The target is a [ribosomal protein bS18]-alanine N-acetyltransferase from Nitrospirota, an enzyme that acetylates the amino terminus of a ribosomal protein.

Target sequence: MEGLIIRELLEYDLPEVVGIENISFTTPWSEILFFNEIYKQRSIARVALIDKRVIGYICANYVADEGHILNLAVHPDFRRKGIAKILVENILEELKETDCRFLYLEVRASNNAARELYEGFGFSVVGTRKKYYNKPEEDAVVMSLRLDSGMLRI

Starting nanobody (VHH): ELQLVESGGGLVQAGGSLTVSCAASGSIADVDWMGWSRQAPGKERELVAEIVLFGLKSYADTVKGRFTISRDNAKNTLYLQMNSLKPEDTAMYYCAALDLPGGPGRGPQYWGQGTQVTVSG

The two are predicted to dock like this:
């Protein structure tokens, strides 16, 4: 993707980030949840930009040896161009610098595109959470990836 | 798991003030999000105030300037101070929390049973 930049999500990005969030999800994060992630320790928030326009973002955090991808979105006009993959790769590279050994996430059971994306990284299904999502009510599939950290290598 | 118990509701005259409280069964120091929602008879539940771990607050337009949300991590308690109360503020008030941030599409993880606030003209 020519001209694509990945950098830290900053406060001044929030209007554009919230704009994408609102069109992407039926129960979107509020602006103050994104604000909280920017300042929370052990949190990783990134934006994808083209021509200085925010077109996608990812938020993750980690505690001890476990990480979680909390939010990933790409503006509808820029989907299926590998941007989500690049955002996930960025999180994985950052987590290699931590003691994180496992990465978890939830997706709607019906979201086959997201499940295929994560399976391509080696995530596997480890469980379900009944009635986890609303609007509409739907189960979550819980997926996990074991990270190759220096602490886990022989 | 976190249990939430609201208290402090009651009958109050229009123009009056009331504080409702939400006692948590465990530590709220690392709870990412807490909020107050209300539901009047025949209406959908609406979020009226929210607060995040870092302390940032947001309010519904209908209560902005009149209501104040706060949390006391030492007492594991969330508060809603309601001033200049109007009859349309009459509702069941519910405390809610997200212990760990969930992705979009997830509603609050924990809910209290609610406390009734009735504002008479």

Positions count from 1 along these sequences, not by Kabat or IMGT.

Think of the site on the target as two neighboring patches. One is a helical face presenting Ile32, Leu33, Phe35, Asn36, Glu37 and Tyr39, with Ser30 and Lys40 at its ends. The other is more irregular: loop residues Phe25, Thr27, Pro28, Trp29, Tyr132 and Tyr133, the helical Glu21, and strand residues including His68, Leu70, Asn71, Glu106 and Arg129. The nanobody lays CDR1 and CDR2 against the first patch and reaches into the second with CDR3.

All structures here are predictions, and the designs are ranked by a computational score, not by experiment. Each trial makes two edits to the best design so far, so their separate effects can only be inferred.

## Trial 1: D32G and F54V

The binder's Asp32, in CDR1, formed a salt bridge with target Lys40 while sitting near the like-charged Glu37. Its Phe54, in CDR2, packed on target Tyr39 and made a backbone hydrogen bond to Asn36.

The variant ranked worse. Val54 kept both partners, but Gly32 barely reached target Asn36, and binder Ser58 came off target Ile32. Losing the salt bridge probably outweighed any relief from charge repulsion.

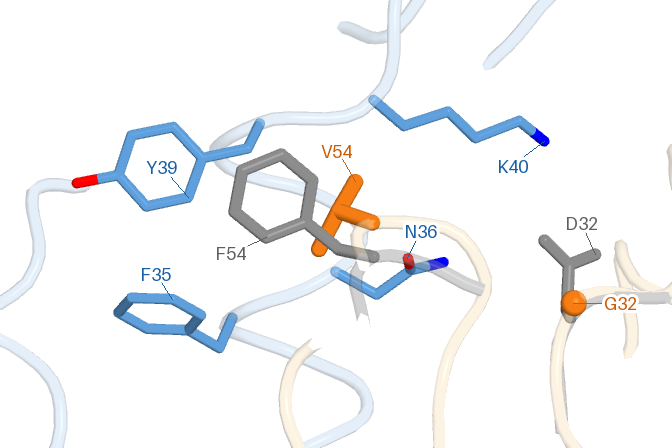
Close-up of F54V and D32G; in all close-ups the old side chain is gray, the new one orange and target residues blue. Only one of the repeated predictions is pictured each time, with dashes for its possible hydrogen bonds; the text follows the consensus of the predictions, so the two can differ.

## Trial 2: L56F and G102F

Leu56 of CDR2 lay on the target's Ile32 and Phe35, and Gly102 of CDR3 made a backbone hydrogen bond to target Trp29.

This pair ranked better and became the running best. Phe56 kept the leucine's partners and also reached target Tyr39. Phe102 traded the hydrogen bond for packing on target Leu33, while binder Pro104 picked up target Pro28. Either ring may have helped by covering more of the hydrophobic helical face.

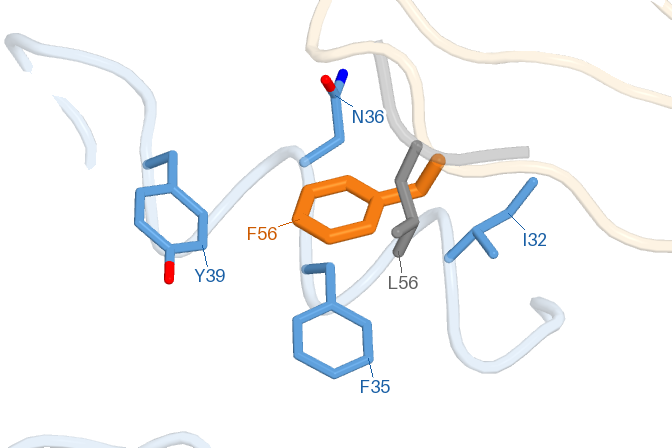
L56F with target Ile32, Phe35, Asn36 and Tyr39.

## Trial 3: L53F and P104E

Leu53 in CDR2 only grazed target Asn36, whereas Pro104 in CDR3 nestled among the target's Phe25, Pro28, Trp29 and Asn71.

The result ranked far worse. Phe53 gained a backbone hydrogen bond to Asn36. Glu104 lay against target Phe25 and Tyr133 and bonded backbone to backbone with Leu70, but binder Gly105 lost its bonds to target Thr27 and Asn134. A plausible cost is placing a carboxylate in aromatic surroundings near the target's own Glu21.

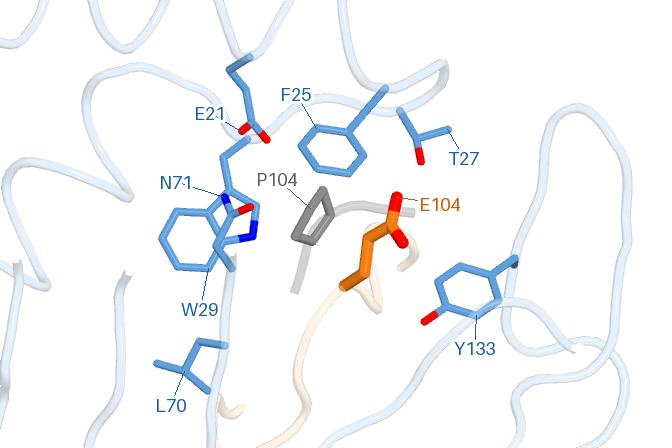
P104E with target Glu21, Phe25, Thr27, Trp29, Leu70, Asn71 and Tyr133.

## Trial 4: E50I and S58W

At opposite ends of CDR2, Glu50 and Ser58 both touched target Ile32, and the glutamate also hydrogen-bonded to target Ser30.

This variant ranked far worse. It had no confident pose, so there are no new contacts to read. Isoleucine cannot replace the glutamate's polar interactions, and tryptophan may be too large for the serine's place.

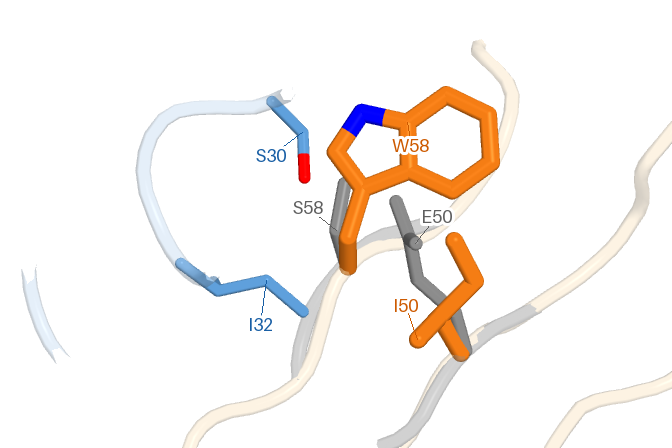
S58W and E50I laid onto the earlier design's pose, with target Ser30 and Ile32.

## Trial 5: V52P and L53I

The binder's Val52 sat against Ile32 and Asn36, a turn apart on the target helix. Next door, binder Leu53 hardly touched Asn36.

The design ranked far worse, again without a confident pose. Proline is the likelier culprit: it removes a backbone NH and restricts the chain, which could distort CDR2, while leucine to isoleucine is a mild change.

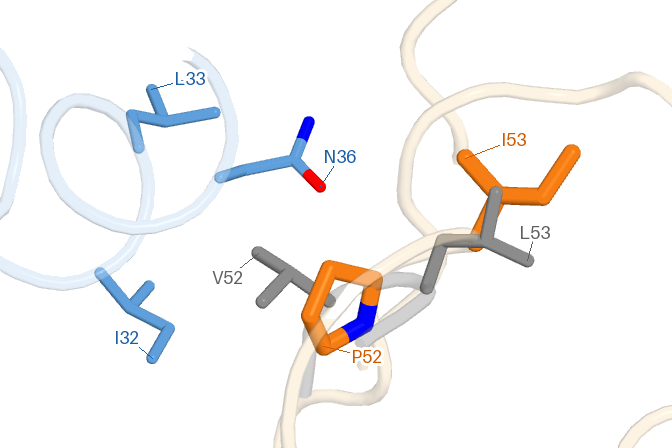
V52P and L53I with target Ile32, Leu33 and Asn36.

## Trial 6: F56Y and P104T

Binder Phe56 spanned target Ile32, Phe35 and Tyr39, and binder Pro104 still rested on target Phe25, Pro28, Trp29 and Asn71.

The ranking was about the same, so the running best stayed. Tyr56 held Ile32 and Phe35 but lost Tyr39. Thr104 made only glancing contacts, and binder Gly105 gave up its bond to target Thr27. Binder Leu100 gained packing on target Leu70, which may have compensated. The proline's packing seems less important than it looked.

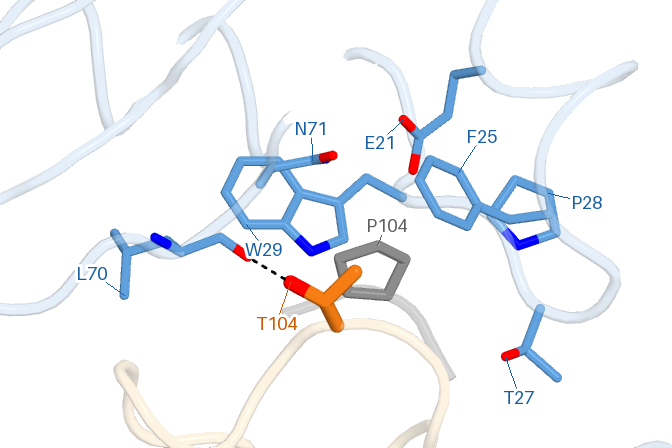
P104T with target Glu21, Phe25, Thr27, Pro28, Trp29, Leu70 and Asn71.

## Trial 7: V52E and F54I

In CDR2, Val52 packed on target Ile32 and Asn36. Nearby, binder Phe54 covered target Asn36, Tyr39 and Lys40, with a backbone hydrogen bond to the asparagine.

The pair ranked far worse and gave no confident pose. Isoleucine keeps position 54 hydrophobic, and valine there had preserved the contacts. Suspicion therefore falls on Glu52, which would press a charge against the target's nonpolar Ile32.

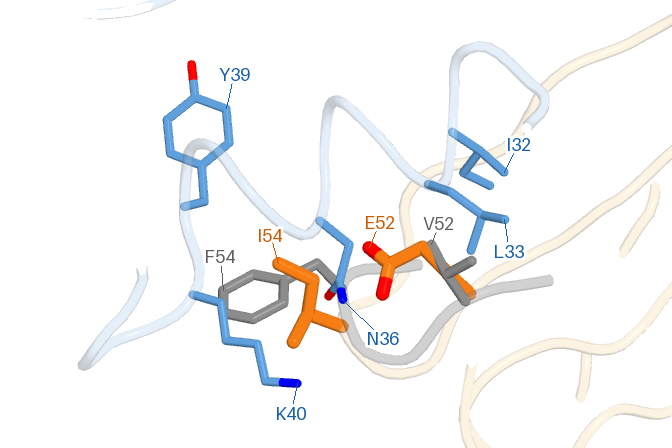
V52E and F54I with target Ile32, Leu33, Asn36, Tyr39 and Lys40.

## Trial 8: P104Y and R106W

Both edits fall in CDR3, where Pro104 packed into the cluster around target Trp29 and Arg106 leaned on target Tyr132.

This ranked far worse, and no confident pose emerged. Although this part of the target is rich in aromatics, the loop may have had no room for two more large rings. Which one mattered more cannot be told.

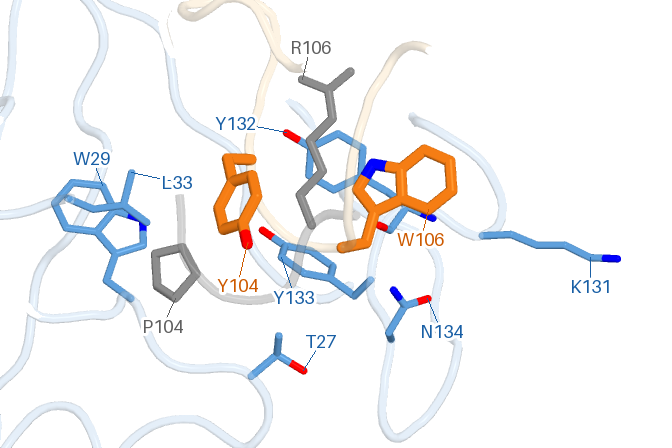
P104Y and R106W laid onto the earlier design's pose, with nearby target residues.

## Trial 9: V52T and P104S

Binder Val52, on target Ile32 and Asn36, was exchanged for a polar residue of nearly the same shape. Binder Pro104, on the target's Trp29 cluster, became a serine.

The variant ranked about the same. Thr52 preserved the packing and added a hydrogen bond to Asn36, suggesting that a small branched shape is what counts there. Ser104 made a backbone hydrogen bond to target Tyr132. Binder Gly105 lost its bonds to target Thr27 and Asn134, so their loss alone is unlikely to explain trial 3.

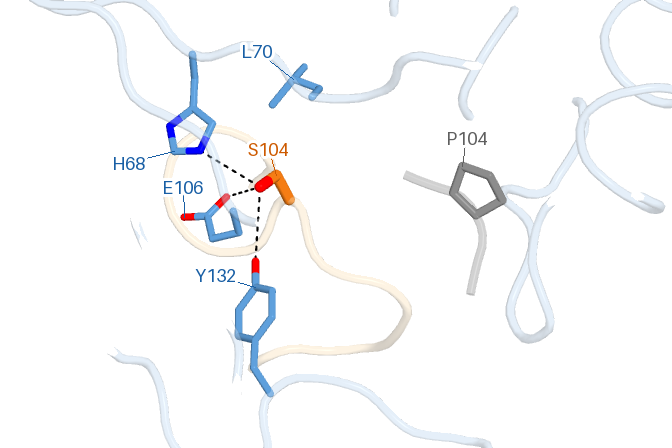
P104S, with the old binder laid onto the new pose, beside target His68, Leu70, Glu106 and Tyr132.

## Trial 10: F54I and P101R

Phe54 of CDR2 lay across target Asn36, Tyr39 and Lys40, and Pro101 of CDR3 packed on target Leu70.

This design ranked better and took the lead. Ile54 reproduced the phenylalanine's contacts and Arg101 barely touched target His68, so the edited residues' contacts do not explain the gain. The pose shifted, however. Binder Leu100 settled on target Trp29 and Leu70, binder Pro104 moved to target Leu70 and Glu106, and binder Arg106 now formed a salt bridge with target Glu21. Removing a proline may have let CDR3 rearrange.

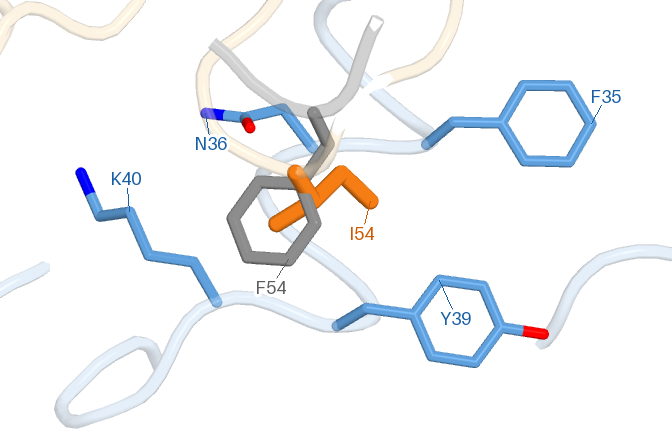
F54I with target Phe35, Asn36, Tyr39 and Lys40.

## Trial 11: S58V and R106T

Binder Ser58 touched target Ile32. Binder Arg106, besides its salt bridge, packed on target Phe25 and Tyr133 and hydrogen-bonded to Asn71 and, through backbone, Thr27.

The ranking hardly moved. Val58 stayed on Ile32, and Thr106 packed on target Thr27, Tyr133 and Asn134, hydrogen-bonding to the last. These contacts may stand in for the arginine's. Binder Glu50 also lost its hydrogen bond to target Ser30, with no evident penalty.

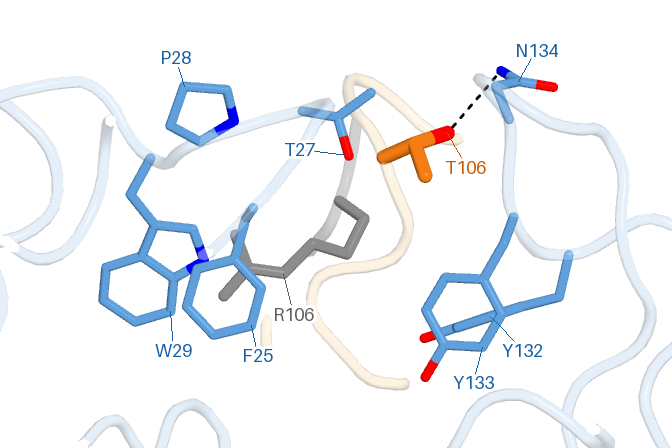
R106T with target Phe25, Thr27, Pro28, Trp29, Tyr132, Tyr133 and Asn134.

## Trial 12: E50I and L100V

Glu50 in CDR2 bonded to target Ser30 and packed on Ile32. Leu100 in CDR3 reached target Trp29, Glu37 and Leu70.

The variant ranked far worse. Ile50 barely touched the glutamate's partners, Val100 kept Leu70 but traded Trp29 and Glu37 for target Leu33, and binder Phe56 lost target Tyr39. Both variants carrying E50I fell sharply, which points to that edit, though the shorter valine may share the blame. Given trial 11, the Ser30 hydrogen bond alone seems insufficient to explain it.

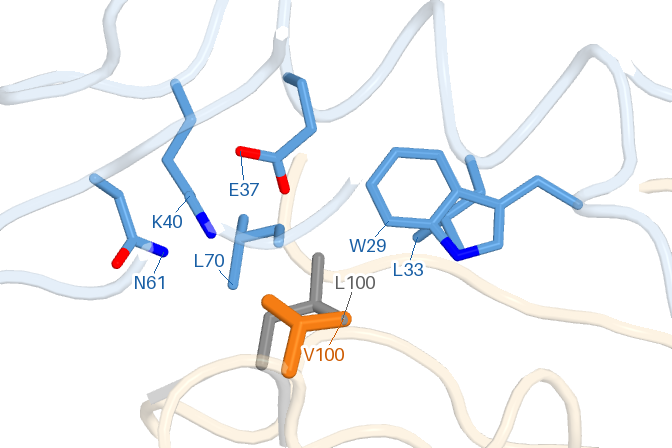
L100V with target Trp29, Leu33, Glu37, Lys40, Asn61 and Leu70.

## Trial 13: L53V and R106Y

In the current pose, binder Leu53 made a backbone hydrogen bond to target Asn36. Binder Arg106 engaged target Glu21, Phe25, Thr27, Asn71 and Tyr133.

This ranked about the same. Val53 only brushed target Asn36 and Lys40, Tyr106 packed on Tyr133 alone, and binder Leu100 slipped off target Trp29. The contacts would suggest a drop, so the arginine's network probably contributes less than it appears to.

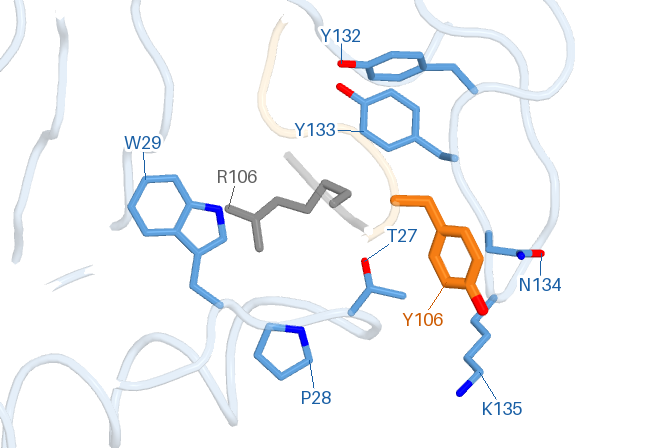
R106Y with target Thr27, Pro28, Trp29, Tyr132, Tyr133, Asn134 and Lys135.

## Trial 14: I51A and L53I

Within CDR2, Ile51 scarcely touched target Ile32, and Leu53 met target Asn36 through a backbone hydrogen bond.

Again the ranking was about level. Ala51 remained marginal, Ile53 only grazed Asn36, and binder Trp33 regained packing on target Leu33. Neither edited side chain seems to bear much of the interface, unlike the binder's Val52 between them.

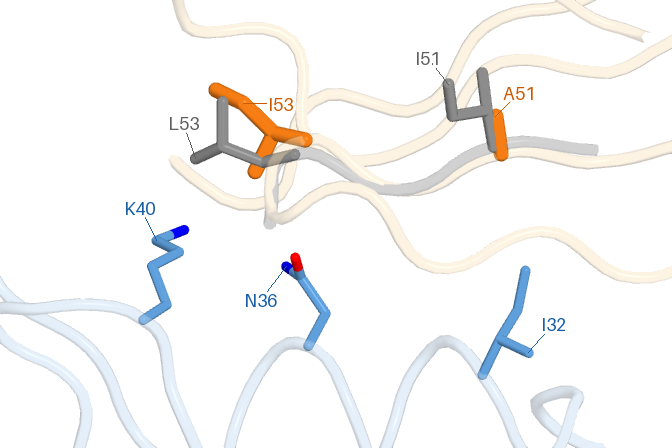
L53I and I51A with target Ile32, Asn36 and Lys40.

## Trial 15: V52Q and L100Y

Binder Val52 now fitted against target Ile32, Leu33 and Asn36, while binder Leu100 lay on target Trp29, Glu37 and Leu70.

The design ranked far worse, with no confident pose. Glutamine, like the glutamate tried earlier, is probably too long and polar for position 52. The tyrosine's hydroxyl might also be hard to bury, and this pair cannot separate the two effects.

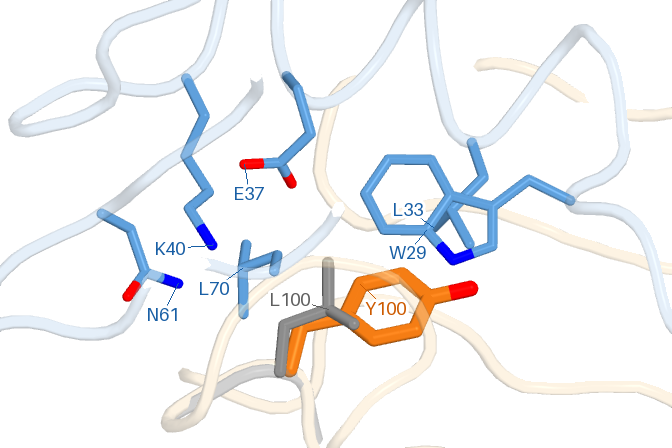
L100Y laid onto the earlier design's pose, with target Trp29, Leu33, Glu37, Lys40, Asn61 and Leu70.

## Trial 16: L100F and P104G

In CDR3, Leu100 bridged the two patches through target Trp29, Glu37 and Leu70. Farther along the loop, Pro104 rested on target Leu70 and Glu106.

This ranked better and became the running best. Phe100 kept the leucine's partners and added target Leu33, which binder Trp33 also packed on. Gly104 made backbone hydrogen bonds to target Glu106 and Tyr132. The ring plausibly fills the junction between the patches more completely, while glycine may let the backbone turn toward polar partners.

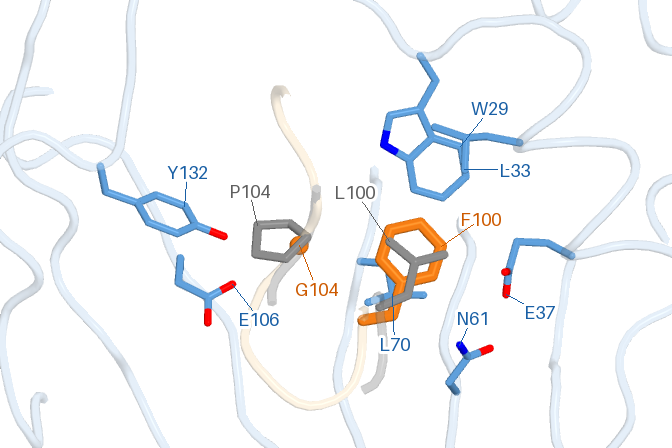
L100F and P104G with target Trp29, Leu33, Glu37, Asn61, Leu70, Glu106 and Tyr132.

## Trial 17: S58M and F102V

Binder Ser58 still touched target Ile32. Binder Phe102, which once packed on the helix, now made only a backbone hydrogen bond to target Arg129.

The variant ranked about the same. Met58 packed on Ile32 and Val102 kept the bond to Arg129. In this pose, position 102 appears to work through its backbone, leaving the ring dispensable.

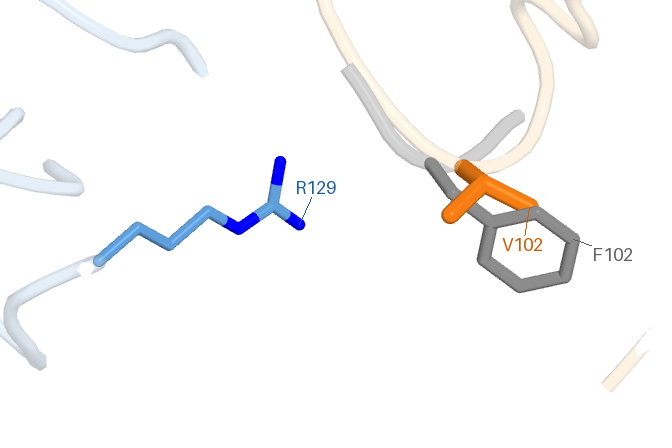
F102V with target Arg129.

## Trial 18: D32E and G104F

Asp32 of CDR1 paired with target Lys40, close to Glu37. Gly104 of CDR3 made backbone hydrogen bonds to target Glu106 and Tyr132.

The result ranked far worse. Locally, little looked amiss: Glu32 kept the salt bridge and added a hydrogen bond to target Asn36, and Phe104 kept the backbone bonds while packing on target His68, Leu70 and Glu106. But binder Phe100 lost target Leu33 and Glu37, and binder Leu53 came off target Lys40. The added bulk may have eased the binder away from the helix.

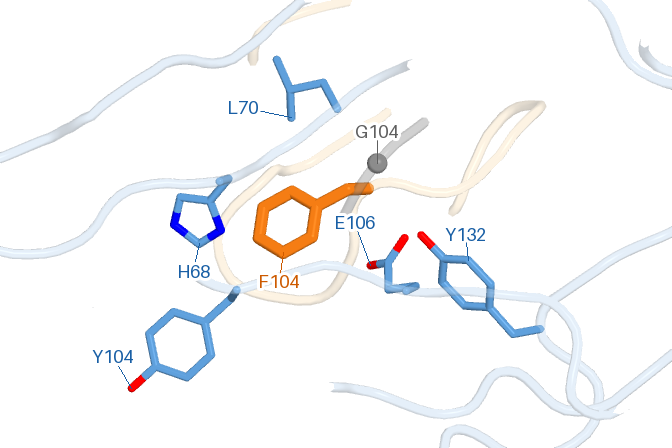
The binder's G104F with the target's His68, Leu70, Tyr104, Glu106 and Tyr132.

## The best design and what the target favors

The overall best is the design from trial 16, carrying F54I, L56F, L100F, P101R, G102F and P104G. It ranked far better than the start, and its predicted interface is confident.

Final sequence: ELQLVESGGGLVQAGGSLTVSCAASGSIADVDWMGWSRQAPGKERELVAEIVLIGFKSYADTVKGRFTISRDNAKNTLYLQMNSLKPEDTAMYYCAALDFRFGGGRGPQYWGQGTQVTVSG

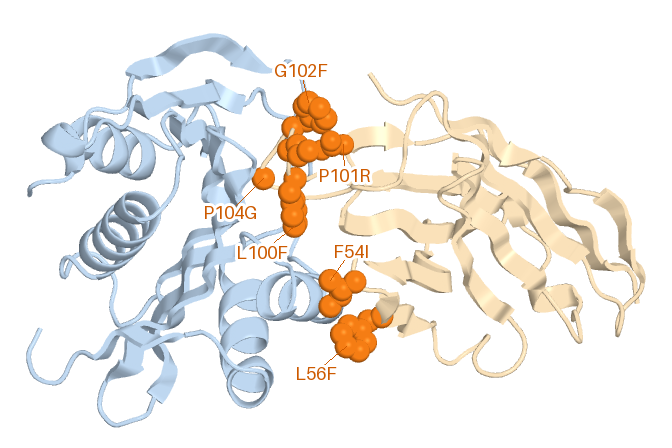
The whole final complex, with the target pale blue, the binder pale orange and side chains that differ from the start as orange spheres.

The predictions favor a binder that covers the target helix with well-fitted hydrophobic side chains. Binder position 52 suits a small branched residue, valine or threonine, against target Ile32 and Asn36. Position 54 takes isoleucine or phenylalanine beside target Tyr39, and position 56 an aromatic ring over target Ile32 and Phe35. Around this core, the best design keeps binder Trp33 on target Leu33, binder Asp32 paired with target Lys40, and binder Glu50 beside target Ser30.

In CDR3, the favored arrangement has Phe100 joining target Trp29, Leu33, Glu37 and Leu70, followed by a loop that binds largely through backbone hydrogen bonds, with a small, uncharged residue at 104. Binder positions 51, 53, 58, 102 and 106 each tolerated some substitution.

The changes to avoid, bearing in mind that each came with a second edit, are proline or long polar side chains at 52, isoleucine at 50, and glutamate or aromatic rings at 104. Variants that replaced binder Asp32, or put valine or tyrosine at 100, also ranked lower. Above all, the predictions favor keeping CDR2 and Phe100 seated on the helix over collecting extra contacts elsewhere.